# Nanobody designs against a bacterial DUF3501 domain-containing protein

Target sequence: MQRILRQDIRNLYEYEQLRKQFVAHIIELKKRRRIAVGPQVSFVFENRDTVQFQIQEMLRAERIVDEDKIQDEMDVYNSLIPPADALSATMFIEIVELRKIKQEIERFVGLERENRVRLELGDFQIPAIFESGHSTEFRISAVQYLTFPFSPEQKNVFCQRREPIRLRIHHPNYQHAAVLPPEMLAELSADLEGPLAPLIGGLR

Starting nanobody (both chains numbered sequentially): QVQLVESGGGLVQAGGSLRLSCAASGFLLSSAYTAWYRQAPGKEREWVAAIEPIGDRIKYADSVKGRFTISRDNAKNTVYLQMNSLKPEDTAVYYCYVFNDEDYWGQGTQVTVSA

Predicted starting complex, target first:
């Protein structure tokens, strides 16, 4: 998926005029890109629009107008753009009882270990790759950034949409799965296929 | 029903220190952009410091770098602003701000720095 370019970024004045409409668009888009897996974890699958929204909101919040600082924000958030032949998601650990935050979060330590968070496509399993720096052996952040890399065969199975596709968490303290709904499968298949499928060196 | 409650404001002499707190209920601060803003009388609201969720990046306005420190205690779901070497120009109402697809503002806490 193509990264956000400087020309895509609206200045603070233009963005303020468009913000209400863009927020409404993102809310509707996330209805097809957000999924709960059990009572305490949800995922939002990222695309260009969700990433541009994050960039524009950070620039707005901090009133950033300096071109070097704008580029810095873009570089940070462009890491959330799905790589070629991959899906990207932000995972949230959602704690209902705030007085127990430390205890409840600690139940998820080790969630980033291989194959504890995965997509299941028939007989295939696609483990999530966690972005480093958000967990230690003894701690986990409530926000994690994931990549699901596909082989060509796995991409074909996913995009054919002939079998249920599940997002699974298999952790000693938290074992849940969710079937990806049809609207989400359509969105994510388009992310993987794109108008110019990423067959050549990440140029698309 | 997200709520943000600021505390720790007050009157202090120039060169003194204060620590502001913002306790959140209704969601986790660690999953959101968290920031402090301030507004002096007759002026526009000004961004002061923030913790971004991606990379836990910490950023400061130039006017407060080296004097103010933002931090977050995830177990208490609370963000802090430690303000050292206070100046009369730091006098303002200080607001806690959280962004997680929507804007959330605290009620504000007054900081007054006397010469």
């Amino acid at each position: 998926m193509q990264r956000i370019l400087r020309q895509d970024i609206r200045n603070l004045y233009e963005y303020e005029q468009l913000r209400k409409q863009f927020v409404a668009h993102i809310i509707e888009l996330k209805k097809r890109r957000r999924i709960a897996v059990g009572p305490q974890v949800s995922f939002v699958f990222e695309n260009r629009d969700t990433v541009q929204f994050q960039i524009q909101e950070m620039l707005r919040a901090e009133r950033i107008v300096d071109e070097d600082k704008i580029q810095d924000e873009m570089d940070v958030y462009n890491s959330l753009i799905p790589p070629a032949d991959a899906l990207s998601a932000t995972m949230f650990i959602e704690i209902v009882e705030l007085r127990k935050i430390k205890q409840e979060i600690e139940r998820f330590v080790g969630l980033e270990r291989e194959n504890r968070v995965r997509l299941e496509l028939g007989d295939f399993q696609i483990p999530a790759i966690f972005e480093s720096g958000h967990s230690t052996e003894f701690r986990i952040s409530a926000v994690q950034y994931l990549t699901f890399p596909f082989s060509p065969e796995q991409k074909n199975v996913f995009c054919q949409r002939r079998e249920p596709i599940r997002l699974r968490i298999h952790h000693p303290n938290y074992q849940h799965a969710a079937v990806l709904p049809p609207e989400m499968l359509a969105e994510l298949s388009a992310d993987l296929e794109g108008p110019l499928a990423p067959l050549i060196g990440g140029l698309r | 029903q997200v709520q943000l409650v600021e505390s720790g404001g007050g009157l202090v002499q120039a060169g003194g220190s204060l620590r502001l707190s913002c306790a959140a209920s209704g969601f986790l601060l660690s999953s959101a952009y968290t920031a402090w803003y301030r507004q002096a009388p007759g002026k526009e609201r000004e961004w002061v410091a923030a913790i971004e969720p991606i990379g836990d990046r910490i950023k400061y306005a130039d006017s407060v770098k080296g004097r103010f420190t933002i931090s977050r205690d995830n177990a208490k779901n609370t963000v802090y602003l430690q303000m050292n070497s206070l100046k009369p120009e730091d006098t303002a109402v200080y607001y806690c701000y959280v962004f997680n697809d929507e804007d959330y503002w605290g009620q504000g806490t007054q900081v007054t720095v006397s010469a």

All structures and outcomes below were predicted by a model, not measured, and real binding may differ.

## CDR2 and neighbouring loops

The first design made the change R57I in CDR2, where the arginine formed a salt bridge with target E73 and lay against V76. It ranked far lower than the starting design, which remained the baseline. The variant could not be placed reliably on the target, plausibly because isoleucine cannot pair with the acidic E73.

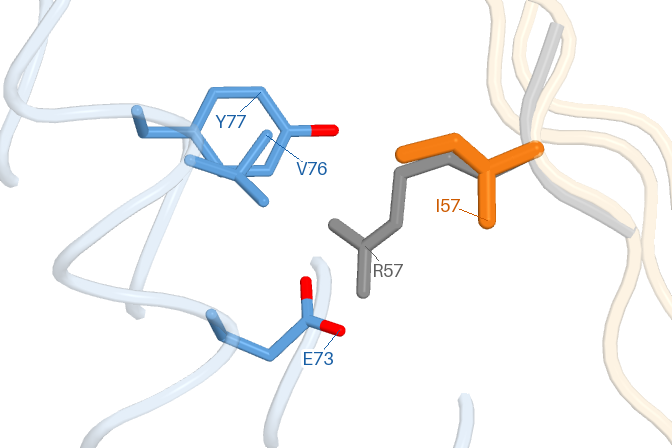
R57I overlaid on the earlier pose, with the old side chain gray, the new one orange, and target E73, V76 and Y77 blue. Each close-up shows one of several predicted models, with close polar atoms joined by dashes; the text goes by what most predictions agree on, which may be fewer bonds.

The next design combined G26L, S31A, I54E and D103R. In CDR1, G26 grazed target L98 and S31 rested on target F92. I54 in CDR2 contacted target V76, Y77, L80 and Y145, with a backbone hydrogen bond to Y145, while D103 in CDR3 paired with target R19 near the like-charged E57. Predicted binding was much weaker, and no dependable pose emerged. A charge at the hydrophobic site of I54 may have been costly, but no change was isolated.

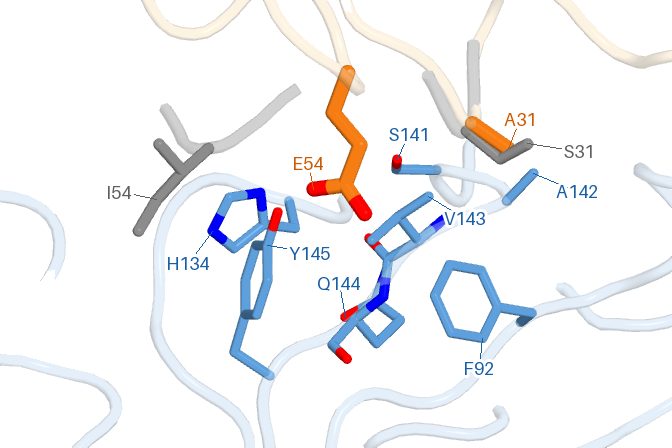
I54E and S31A overlaid on the earlier pose, near target F92, V143 and Y145.

## CDR3 and CDR1

Y97F removed the hydroxyl from a CDR3 tyrosine that only brushed target R60. This design ranked higher and became the baseline. F97 made marginal contact with target A61, and binder D103 gained a salt bridge with target R60. Losing the hydroxyl may have freed that arginine to pair.

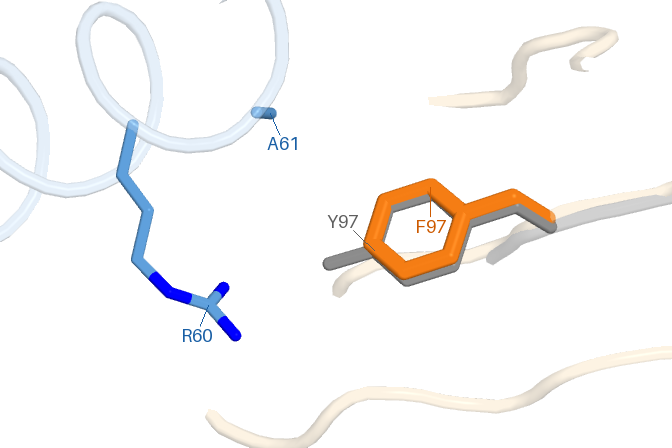
Y97F beside target R60 and A61.

D101E lengthened a CDR3 side chain that formed salt bridges with target K30 and R34. The design was predicted to bind worse. Both bridges persisted, although binder K59 no longer packed against target E62, so the local contacts did not explain the decline.

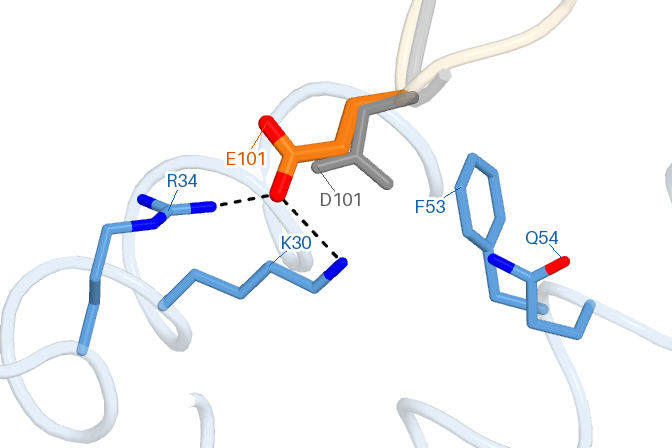
D101E with target K30, R34, F53 and Q54.

F27V, S31W and Y33G in CDR1 were combined with F99Y in CDR3. F27 had lightly touched target L98, and S31 lay on target F92. Y33 sat against target M58, A61 and E62, hydrogen bonding to the last, and F99 contacted target F53, E57 and M58. The combination ranked far lower and had no well-defined pose. Removal of the Y33 ring was a plausible contributor, though inseparable from the other changes.

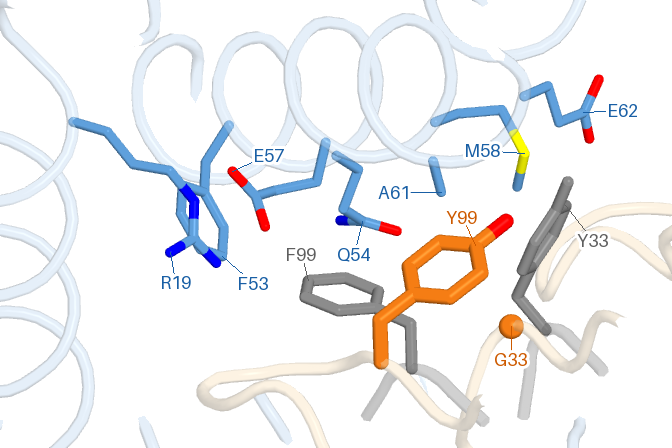
F99Y and Y33G near target F53, E57, M58, A61 and E62.

## The target's acidic patch

K59D reversed the charge of a CDR2 lysine that lay against target E62 and formed salt bridges with both E62 and E73. The result was expected to be a much weaker binder. Its position on the target was uncertain, as might follow from an aspartate facing two glutamates.

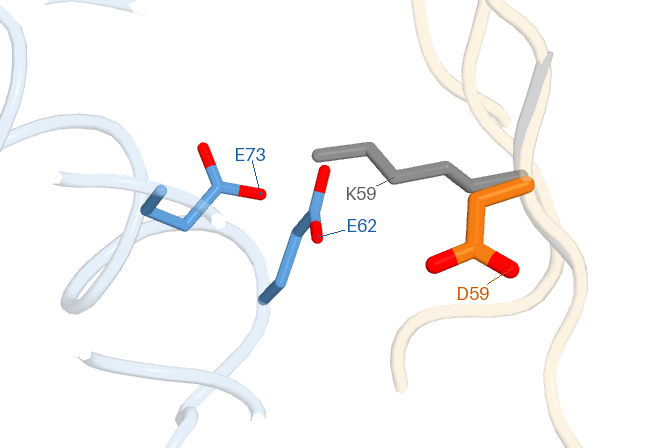
K59D overlaid on the earlier pose, with target E62 and E73.

## The rim of the interface

L28R placed a charge in CDR1, where leucine had nestled against target I95 and I101. The design ranked far below the baseline. R28 only skimmed target I95, and binder N77 lost its contact with target I101, suggesting that arginine suited this nonpolar patch poorly.

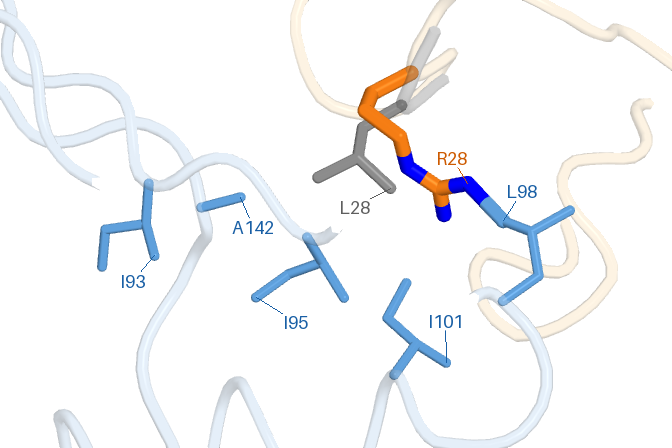
L28R near target I95, L98 and I101.

D101Y replaced the binder aspartate paired with target K30 and R34 by an aromatic residue. Predicted binding was far weaker. Y101 lay against target K30 and hydrogen bonded to it, and binder E52 gained contact with target M58. In this setting, those contacts apparently did not make up for the lost salt bridges.

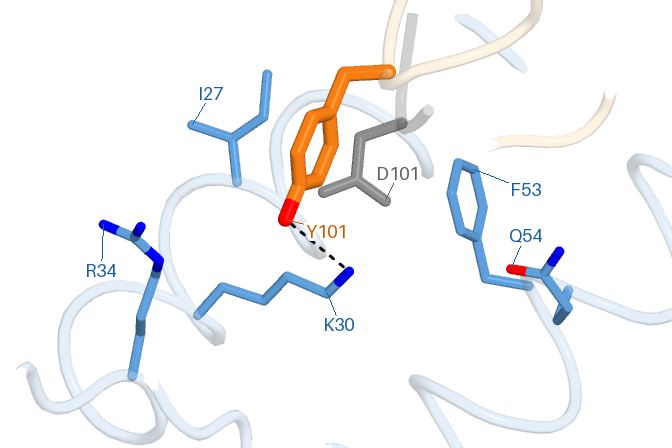
D101Y with target I27, K30, R34 and F53.

F27S shrank a CDR1 residue that had only glancing contact with target L98. This design was predicted to bind much worse. S27 made no consistent contact with the target, a difference too small to explain the result. The phenylalanine may instead have supported the shape of the loop.

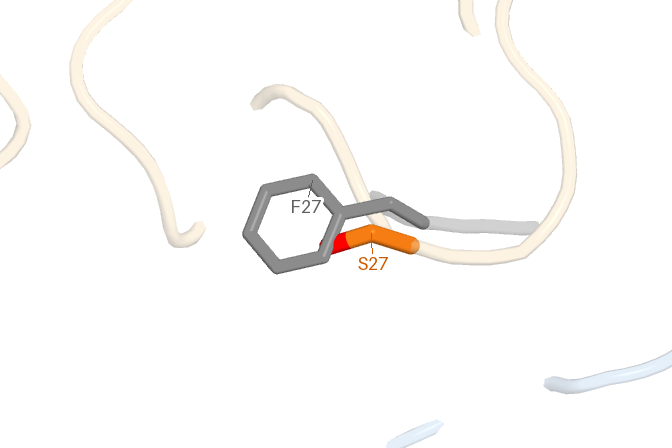
F27S, with no target residue close enough to be drawn.

## The target's helical face

R57F put an aromatic ring in place of the binder arginine that paired with target E73 and contacted V76. It ranked far lower and yielded no reliable pose. Both isoleucine and phenylalanine had now fared poorly here, suggesting that hydrophobic bulk could not substitute for the charge.

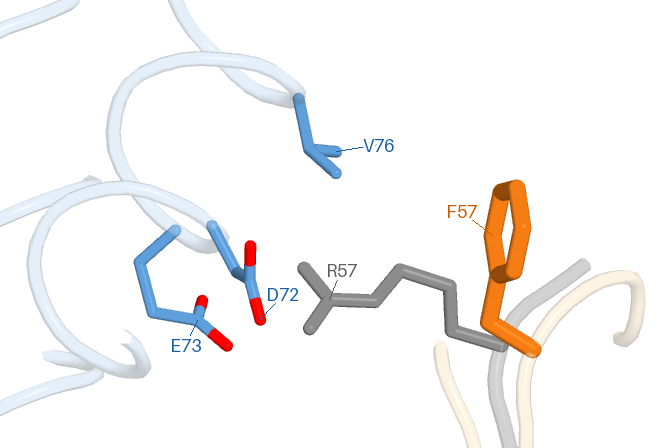
R57F overlaid on the earlier pose, near target D72, E73 and V76.

Another design joined I54L and G55F in CDR2 with F99L and D101Y in CDR3. I54 had contacted target V76, Y77, L80 and Y145, whereas G55 had no stable partner. F99 lay on target F53, E57 and M58, and D101 paired with target K30 and R34. The design was predicted to bind better, and all four changes joined Y97F in the baseline.

F55 now covered target V76, Y77 and L80, while L54 retained L80. L99 touched the target only lightly. Y101 packed against target V23, I27 and F53, with a hydrogen bond to K30 and a backbone hydrogen bond to R19. Binder R57 gained a hydrogen bond to target Y77, and binder D62 a salt bridge with target K69. Binder S31 and D103 lost their respective contacts with target F92 and R19. Since D101Y alone had ranked far lower, its effect probably depended on its neighbours: the smaller L99 may have let the tyrosine reach a hydrophobic surface. No single change could be credited.

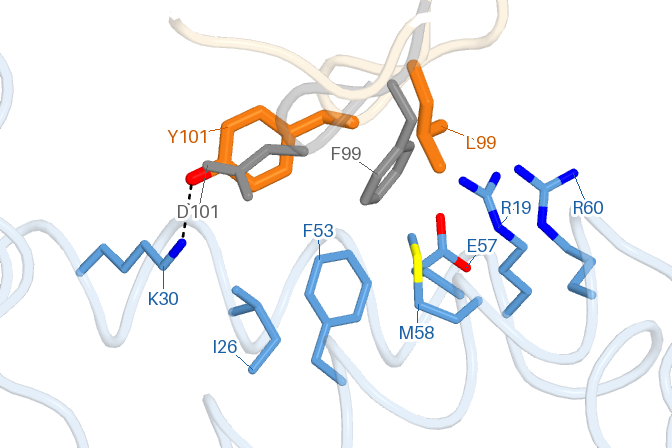
D101Y and F99L among target R19, I26, K30, F53, E57 and M58.

Y33D introduced an acid where the CDR1 tyrosine contacted target M58, A61 and E62 and hydrogen bonded to E62. Predicted binding weakened sharply. D33 hydrogen bonded to target Q54 but made none of the ring's contacts. Binder L54 gained contact with target Q144, binder E52 sat close to the like-charged target E62 and E73, and binder R57 lost its hydrogen bond to target Y77. Lost packing and added negative charge near an acidic surface were the likely causes.

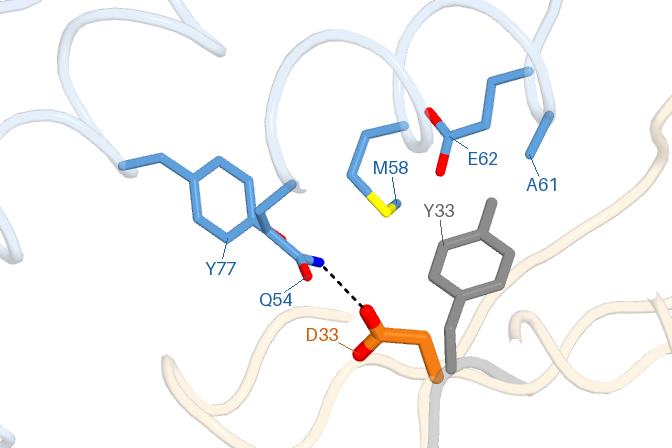
Y33D with target Q54, M58, A61 and E62.

## The target's strands

L54S exchanged the CDR2 leucine resting on target L80 for a small polar residue. The design ranked lower. S54 contacted target Y77 and Y145 and hydrogen bonded to Y145. However, binder E52 again approached target E62 and E73, and the hydrogen bond from binder R57 to target Y77 disappeared. The new polar contact seemingly did not offset these shifts and the loss of hydrophobic bulk.

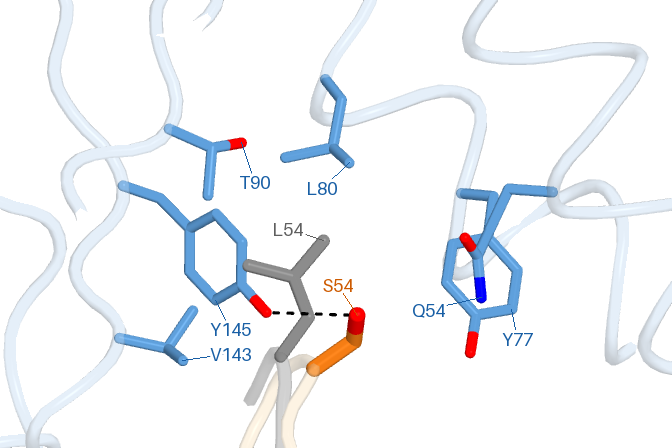
L54S near target Y77, L80, V143 and Y145.

S31L enlarged a CDR1 serine that by now only grazed target I93, A142 and V143. The design was expected to be a stronger binder and became the baseline. L31 packed against target F92 and E94, and binder L28 shifted from target I95 and I101 to E94. In CDR2, F55 gained contact with target Y145, and D56 a hydrogen bond to target S141. Leucine probably filled space beside F92 that serine had left open.

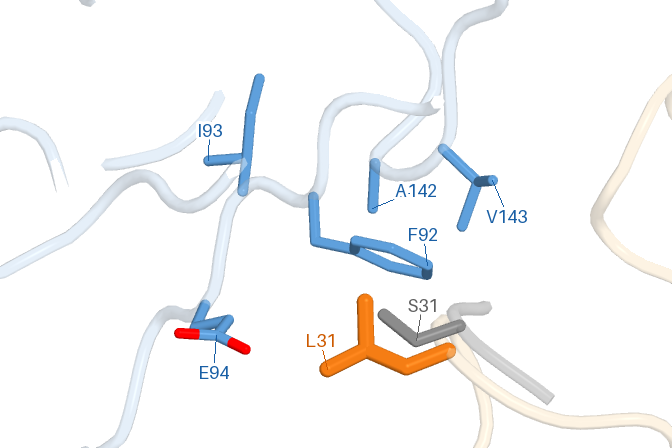
S31L beside target F92, I93, E94, A142 and V143.

## The CDR3 contact site

Y101M replaced the binder tyrosine that lay against target V23, I27 and F53 and hydrogen bonded to K30 and, through its backbone, R19. Predicted binding was essentially unchanged, and the baseline kept tyrosine. M101 preserved the backbone bond and contacted target I26, I27 and F53. Binder L28 regained target I95, while binder L54 lost a contact with target Y77. Hydrophobic packing therefore seemed to matter more here than the hydrogen bond to K30.

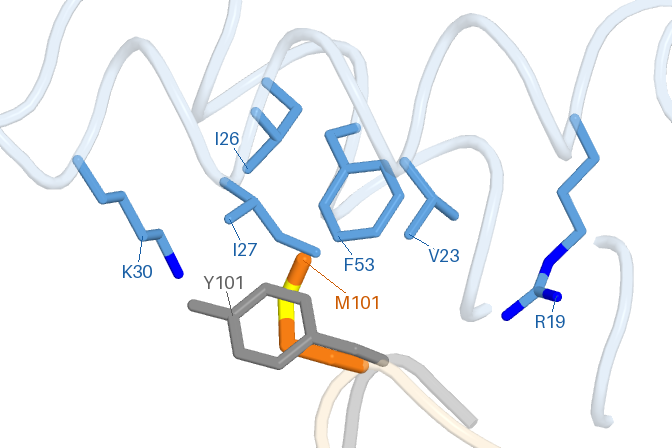
Y101M with target R19, V23, I26, I27, K30 and F53.

## The whole interface

The best design carried S31L, I54L, G55F, Y97F, F99L and D101Y. It ranked far higher than the starting design, and its interface was predicted with confidence.

Final sequence: QVQLVESGGGLVQAGGSLRLSCAASGFLLSLAYTAWYRQAPGKEREWVAAIEPLFDRIKYADSVKGRFTISRDNAKNTVYLQMNSLKPEDTAVYYCFVLNYEDYWGQGTQVTVSA

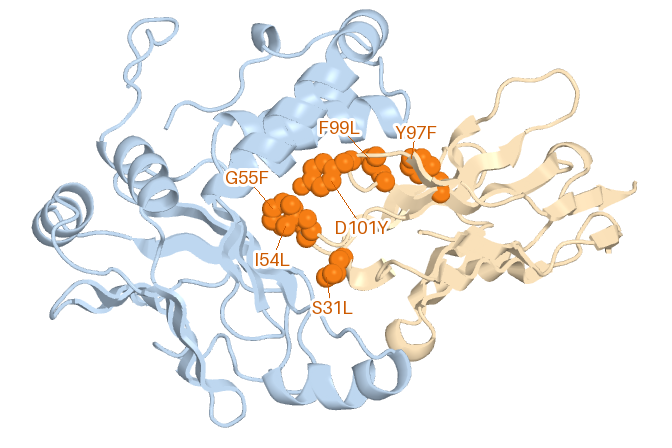
The final complex, with the target pale blue, the binder pale orange, and side chains that differ from the start as orange spheres.

The predictions favored positive side chains at binder positions 57 and 59, facing the acidic patch of target E62 and E73, and tyrosine at 33 against target M58, A61 and E62. Hydrophobic residues were preferred around this core: leucine at 31 against target F92, and leucine at 54 with phenylalanine at 55 over target V76, Y77 and L80. In CDR3, phenylalanine was favored over tyrosine at 97. Position 101 accepted tyrosine or methionine against target I27 and F53 when accompanied by L54, F55 and L99; without them, aspartate ranked highest of the residues tried. The predictions argued against acids at binder positions 33 and 59, hydrophobic replacements at 57, arginine at 28, and serine at 54 or 27, even though F27 scarcely met the target.